# Designing a minibinder against a Nonomuraea STAS domain

How does a small helical protein grip a surface that is part greasy, part polar and part charged? The target, a STAS domain-containing protein from Nonomuraea, offers a mostly helical site where leucines and an isoleucine lie among serines, threonines and arginines. A binder must cover hydrocarbon without stranding polar groups away from water.

Target sequence: MLRVTVRRDRSAVVVALKGELDLHTQPLAEDAFAQVLTETAPHPSGVIADLSELTFCDSTGLSALISARHRLAADGRPLVLAGVHDRVTQVLSLTGLDRVFGCYATVAEAASALDQDG

Starting binder: SPERYESIAEILRALREALREVERGNEEARERVYYLLMQLAEEIDDDEEFADVIREKAEEFRKGGSVEAIRYLIDIAEFYRRRRQ

Folding the sequences together gives this model.
Amino acid sequence: MLRVTVRRDRSAVVVALKGELDLHTQPLAEDAFAQVLTETAPHPSGVIADLSELTFCDSTGLSALISARHRLAADGRPLVLAGVHDRVTQVLSLTGLDRVFGCYATVAEAASALDQDG
Amino acid sequence: SPERYESIAEILRALREALREVERGNEEARERVYYLLMQLAEEIDDDEEFADVIREKAEEFRKGGSVEAIRYLIDIAEFYRRRRQ
Repeated sequence: MLRVTVRRDRSAVVVALKGELDLHTQPLAEDAFAQVLTETAPHPSGVIADLSELTFCDSTGLSALISARHRLAADGRPLVLAGVHDRVTQVLSLTGLDRVFGCYATVAEAASALDQDG
Repeated sequence: SPERYESIAEILRALREALREVERGNEEARERVYYLLMQLAEEIDDDEEFADVIREKAEEFRKGGSVEAIRYLIDIAEFYRRRRQ
């Protein structure tokens, strides 16, 4: 089971993923990221995938996050990960994808990173 | 000359098949997995960071690296294929 919520946090949008992200549940995550792409006022500085309550994520789940990253980047919006914990960290490290995502311990840290003038 | 596939879909099908052979104990199939991963990386032209990850994992796999890592990358690349259609 996966529950997905979308909220604004100042200039960023937070997509919180709670439960299991896999082949069966990944459409819920895809729908949430698509919602962000269609809601533009005010334009977010970036999107934070909050993984702090994610209890399972396999390669299919990672594929969904990578696809979201690509679609958001095409619209000028970065996607970063927050709340990455042991299970997700293991999969990211195993695949080498920890070098593809910006990863932060907390939503607050991710939000601060997105607010920086580069 | 090495076998060259025309599409990501064909490469991924061959990868799954070759990976199964390694799982069955056919260590010679590791070279075929390596070659197919390098072809896959060439076909990923819109994400050089991901292509670099694939190349790195191909080198590790050739030297006895993780079957599980390759399985994850195949699934991720399948998502790339579907998006490009």

Every structure and binding effect described here is computed, and none is measured. Each variant is compared with the template, the best design so far. Edits always refer to the binder.

## Asp47Asn + Phe79Asn

What happens when a charge and a ring both become amides? Asp47 pairs with target Arg69 and touches His70, while Phe79 lies against target Gln26, Ser63 and Ser67.

The variant is predicted to bind far better and becomes the template. Asn47 loses the salt bridge, while Asn79 hydrogen-bonds to target Ser59 and Thr60. A compact side chain may suit these small polar neighbors, though either edit could contribute.

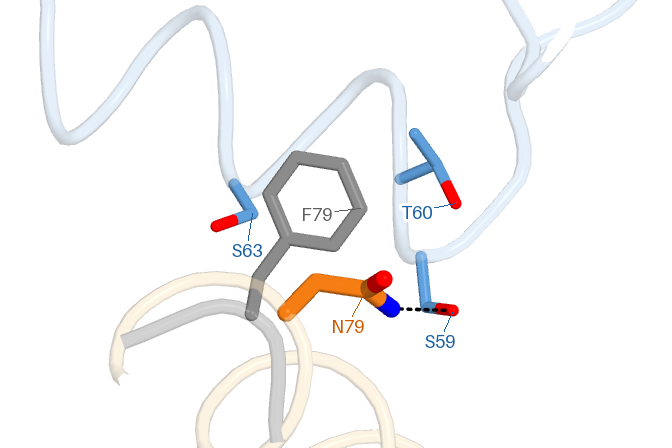
Phe79Asn near target Ser59, Thr60 and Ser63, with the old binder laid onto the new pose (old side chain gray, new orange, target blue). Only one of the repeated predictions is pictured each time, with dashes for its possible hydrogen bonds; some don't hold up in repeat predictions, and the text doesn't count them.

## Glu49Tyr + Ile76Met

Does the site welcome a ring and a flexible chain? Glu49 pairs with target Arg69 and touches Val100; Ile76 sits against target Ser59, Leu62 and Ser63.

The pair is predicted to diminish binding. Tyr49 spreads across target Ile66, His70 and Ala73, and Met76 reaches Leu97. These additions may not repay losing a salt bridge and isoleucine's branched shape.

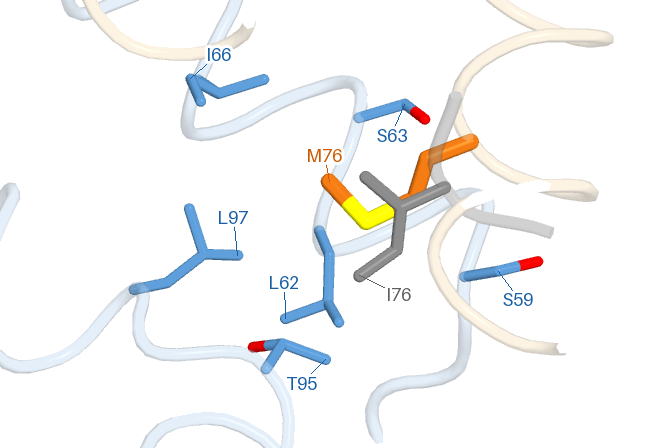
Ile76Met among target Ser59, Leu62, Ser63 and Leu97.

## Glu56Arg + Arg84Glu

What do two charge reversals bring? Glu56 forms a salt bridge with target Arg99, and Arg84 has no lasting target contact.

This variant is predicted to bind better and is carried forward. Yet Arg56 sits near the similarly charged target Arg99, and Glu84 only grazes Ser67. The contacts do not explain the gain.

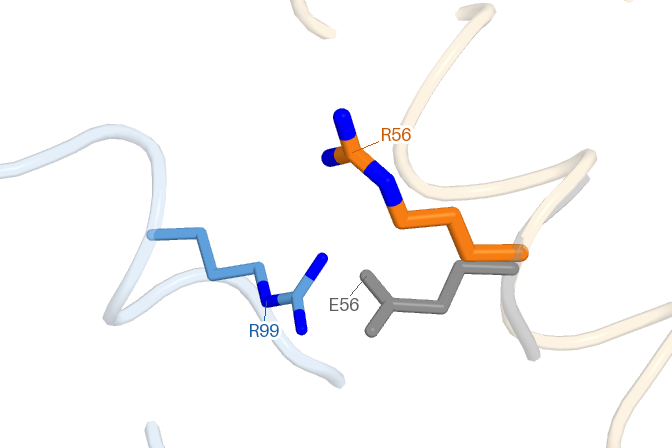
Glu56Arg beside target Arg99.

## Asn47Trp + Ile76Tyr

Is there room for two large aromatics? Asn47 rests on target His70, and Ile76 on Ser59, Leu62 and Ser63.

The edits are predicted to be severely damaging, and no reliable bound arrangement emerges. Crowding at either position is plausible but cannot be confirmed.

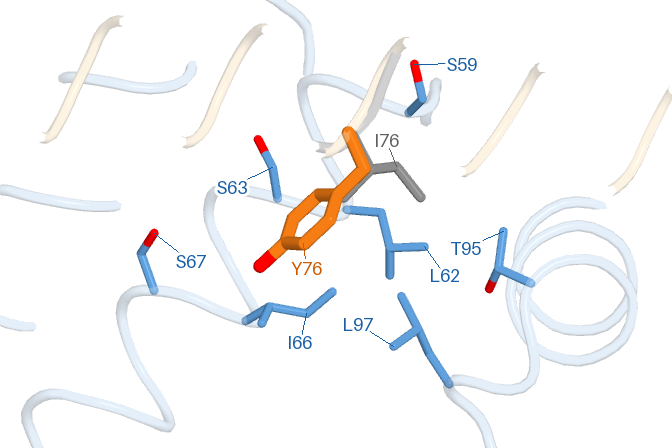
Ile76Tyr with target Ser59, Leu62, Ser63 and Ile66.

## Tyr72Phe + Arg83Gln

How much do two polar tips matter? Tyr72 hydrogen-bonds to target Arg87 and covers Val91, Leu94 and Thr95. Arg83 hydrogen-bonds to target Gln26 and touches Ser63 and Ala64.

The changes are predicted to be tolerated, without a gain, so the template stays. Phe72 still covers target Val91 and Thr95, and Gln83 bonds to the backbone of Ala64. Both original hydrogen bonds appear replaceable.

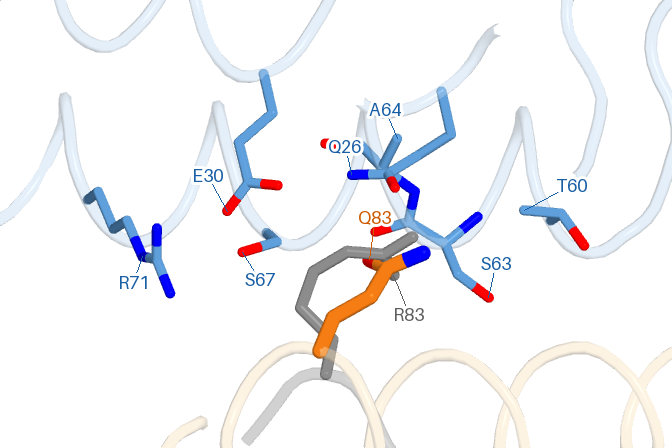
Arg83Gln near target Gln26, Ser63 and Ala64.

## Glu68Ala + Arg83His

What follows from trimming two charged residues? Glu68 pairs with target Arg87 and touches Leu94; Arg83 bonds to target Gln26.

Predicted binding is about the same, and neither edit is kept. Ala68 merely brushes target Leu94, while His83 hydrogen-bonds to Gln26 and Glu30. Either the salt bridge matters little or histidine offsets its loss.

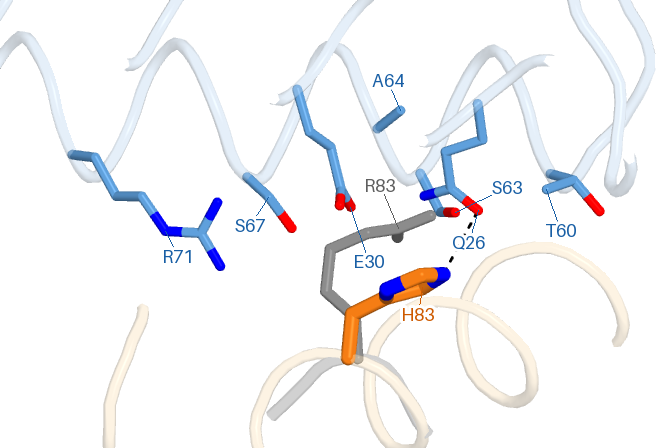
Arg83His near target Gln26 and Glu30.

## Asn47Thr + Tyr72Ser

Can small hydroxyl side chains serve here? Asn47 meets target His70, while Tyr72 spans Arg87, Val91, Leu94 and Thr95.

The combination is computed to be strongly unfavorable. Thr47 still touches target His70, but Ser72 hardly reaches Leu94 and Thr95. So short a residue may leave this patch uncovered, although threonine could share the blame.

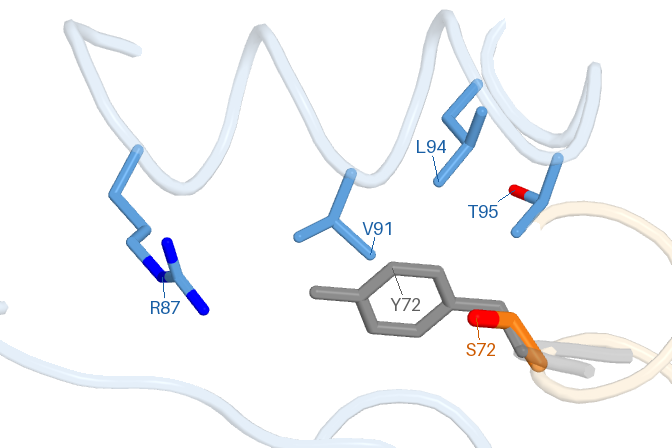
Tyr72Ser facing target Arg87, Val91, Leu94 and Thr95.

## Glu49Ala + Tyr80Glu

What if one acid is removed and another introduced? Glu49 pairs with target Arg69; Tyr80 lies over target Ile66 and Ser67.

The variant is predicted to bind worse. Ala49 retains only target Val100, and Glu80 hydrogen-bonds to Ser63. The likely costs are the missing salt bridge and the loss of aromatic cover for target Ile66.

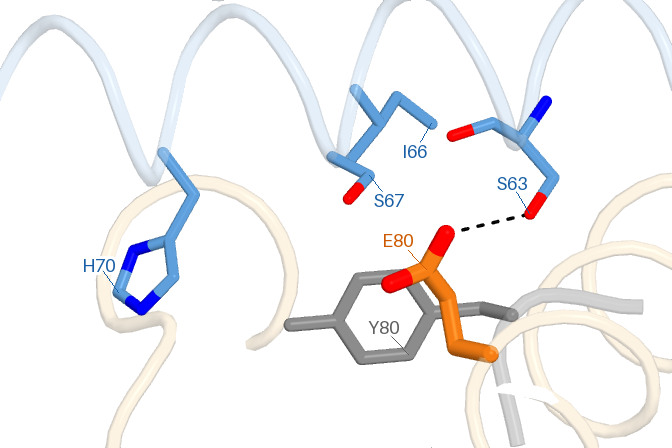
Tyr80Glu near target Ser63, Ile66 and Ser67.

## Asn47Asp + Arg56Glu + Asn79Gln + Arg83Leu

How do the original acids fare alongside a longer amide and a leucine? Asn47 touches target His70, Arg56 neighbors Arg99, Asn79 bonds to Ser59 and Thr60, and Arg83 bonds to Gln26.

The set is predicted to diminish binding. Salt bridges to target Arg69 and Arg99 return, but Gln79 and Leu83 lose their predecessors' hydrogen bonds, with Leu83 settling against target Ser63, Ala64 and Ser67. Extra ion pairs seem no guarantee of improvement, perhaps because water competes for them.

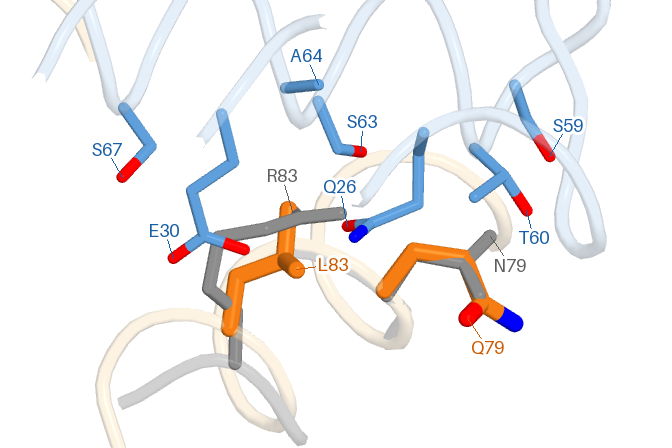
Arg83Leu + Asn79Gln near target Ser59, Thr60, Ser63 and Ala64.

## Asn47Asp + Asn79Tyr

What about aspartate paired with an aromatic? Asn47 contacts target His70, and Asn79 bonds to Ser59 and Thr60.

Binding is predicted to be far worse. Asp47 regains target Arg69, while Tyr79 abandons the hydrogen bonds and lies against Ser67. This resembles the starting design, suggesting that a ring at 79, an acid at 47, or both favor a poorer fit.

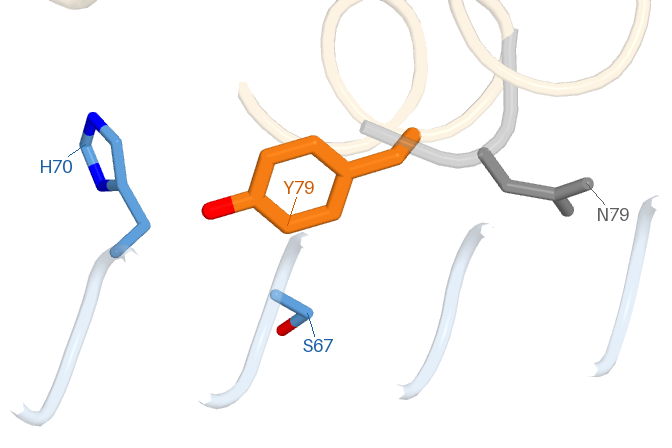
Asn79Tyr near target Ser67 and His70, with the old binder laid onto the new pose.

## Ser66Pro + Tyr72Arg + Arg83Met + Glu84Leu

What comes of reworking the binder's fourth helix and the loop before it? Ser66 grazes target Leu94, and Tyr72 covers Val91, Leu94 and Thr95. Arg83 bonds to target Gln26, and Glu84 skims Ser67.

Together these edits are predicted to boost binding, giving a new template. Met83 nestles against target Glu30, Ser63 and Ala64, and binder Phe50 regains target Leu97. Pro66 and Arg72 make only glancing contact, and Leu84 makes no stable contact. Methionine's fit or a stiffer loop may help, but neither is isolated. A ring at 72 appears dispensable here.

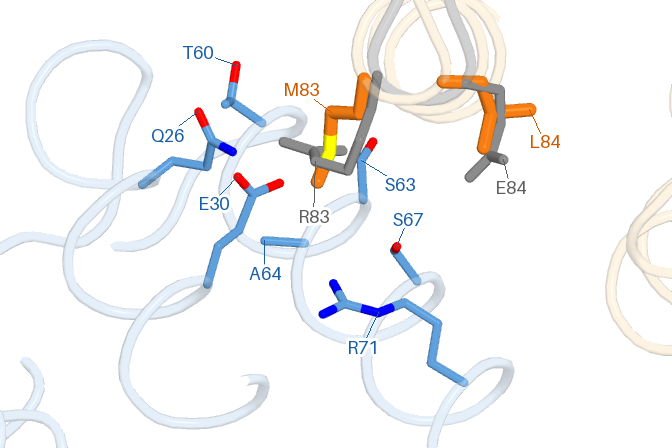
Arg83Met + Glu84Leu near target Glu30, Ser63, Ala64 and Ser67.

## Arg72Leu + Ile76Ala + Asn79His + Met83Pro

How does the same helix take another set of shapes? Arg72 brushes target Leu94 and Thr95, Ile76 sits on Leu62 and its neighbors, Asn79 bonds to Ser59, and Met83 meets Glu30, Ser63 and Ala64.

The result is computed to be unfavorable. Leu72 rests on target Leu94 and Thr95, and His79 bonds to Thr60, but Ala76 scarcely reaches the target and Pro83 loses contact. Lost packing probably outweighs the gains, and proline may distort the helix.

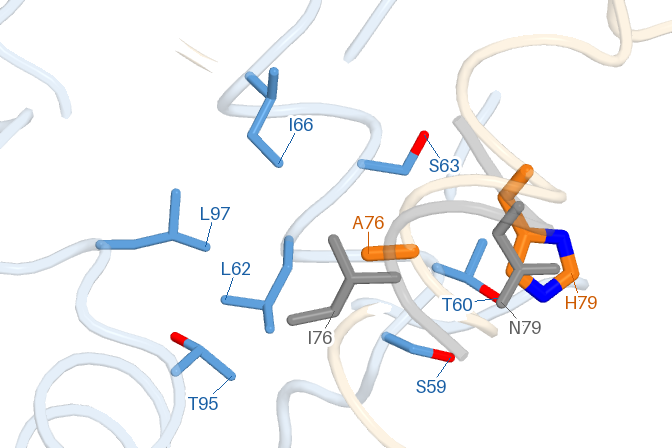
Ile76Ala + Asn79His near target Ser59, Thr60, Leu62 and Ser63.

## Asp46Glu + Glu49Arg + Phe50Leu + Val53Asn

Can the third helix and its preceding loop take different chemistry? Asp46 has a backbone hydrogen bond with target His70, and Glu49 pairs with Arg69. Phe50 covers target Ile66 and Leu97, and Val53 also meets Leu97.

These edits are predicted to be very damaging, with no dependable complex modelled. Arg49 may repel target Arg69, while Leu50 and Asn53 would offer less hydrophobic cover.

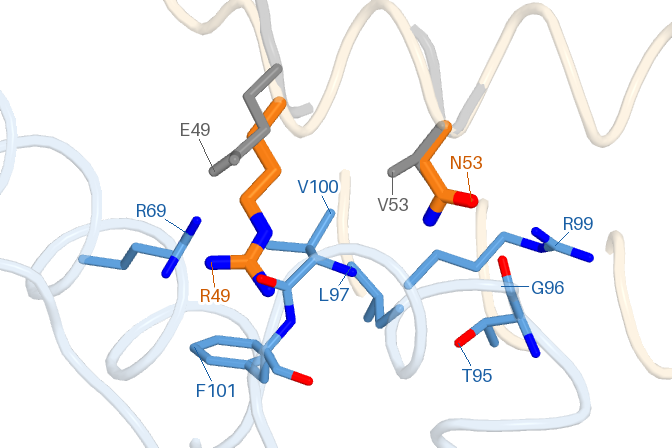
Val53Asn + Glu49Arg near target Arg69, Leu97 and Val100, with the variant laid onto the earlier design's pose.

## Val33Ile + Glu78Ser

Do positions outside the interface matter? Neither Val33 nor Glu78 touches the target consistently.

Predicted binding is essentially unchanged, and the template stands. The replacements also stay clear of the target, which probably explains the indifference.

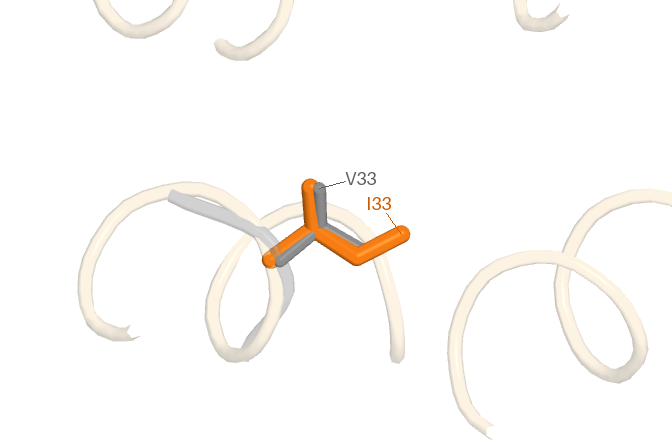
Val33Ile, with no target residue close enough to draw.

## Ile76His + Asn79Glu

What does more polarity do here? Ile76 lies against target Ser59, Leu62 and Ser63; Asn79 bonds to Ser59 and touches Thr60.

The variant is predicted to bind much worse, and its placement is uncertain. Burying a polar ring beside target Leu62, or a longer, charged chain beside Thr60, could be costly.

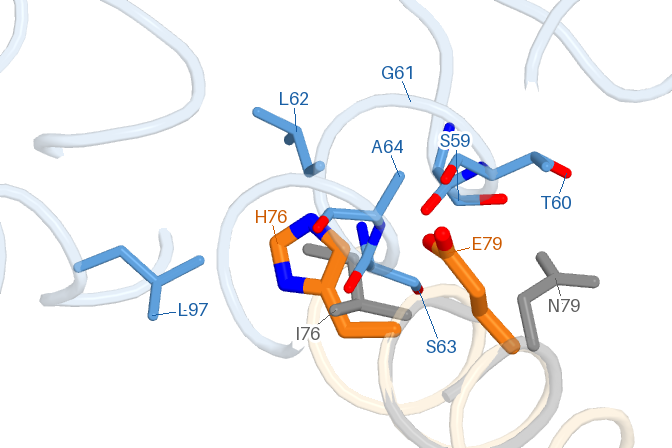
Ile76His + Asn79Glu near target Ser59, Thr60 and Leu62, with the variant laid onto the earlier design's pose.

## Asn79Gly + Leu84Glu

What if one side chain disappears and another gains a charge? Asn79 bonds to target Ser59, while Leu84 has no regular target partner.

The exchange is predicted to be tolerated, with no net benefit, and is not adopted. Gly79 only skims target Ser63, while Glu84 hydrogen-bonds to Ser67 and pairs with Arg71. These contacts may compensate, or smallness at 79 may matter more than hydrogen bonding.

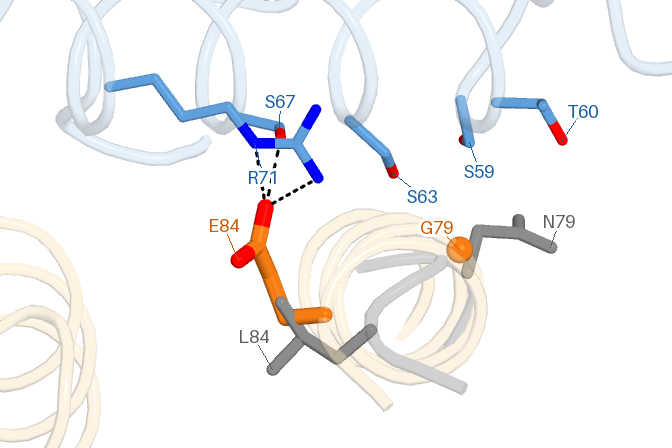
Asn79Gly + Leu84Glu near target Ser59, Thr60, Ser67 and Arg71.

## What this target wants from a binder

The best design carries Asp47Asn + Glu56Arg + Ser66Pro + Tyr72Arg + Phe79Asn + Arg83Met + Arg84Leu. It is predicted to bind far better than the start, with a confidently modelled interface.

Final binder: SPERYESIAEILRALREALREVERGNEEARERVYYLLMQLAEEIDDNEEFADVIRRKAEEFRKGGPVEAIRRLIDIAENYRRMLQ

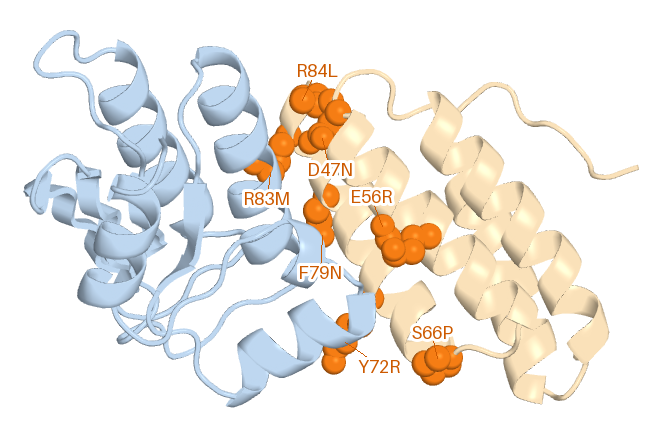
The final complex, with the target pale blue, the binder pale orange and side chains that differ from the start as orange spheres.

The predictions favor hydrophobic cover for target Leu62, Ile66 and Leu97, supplied by binder Ile76, Tyr80, Phe50 and Val53. Around this they favor an acid at 49 facing target Arg69, neutral asparagine at 47 beside His70, and a small residue at 79, such as asparagine, near Ser59 and Thr60. Binder Lys57, Glu68 and Ala69 meet target Leu94 throughout the final pose's edge. Position 83 accepts several side chains, with methionine in the best design, and 72 accepts a ring or arginine.

Because edits come in groups, the cautions are inferences. The predictions argue against replacing Ile76, putting bulk or charge at 79, shrinking 72 to serine, placing proline at 83, or giving up hydrophobic cover to gain polar contacts.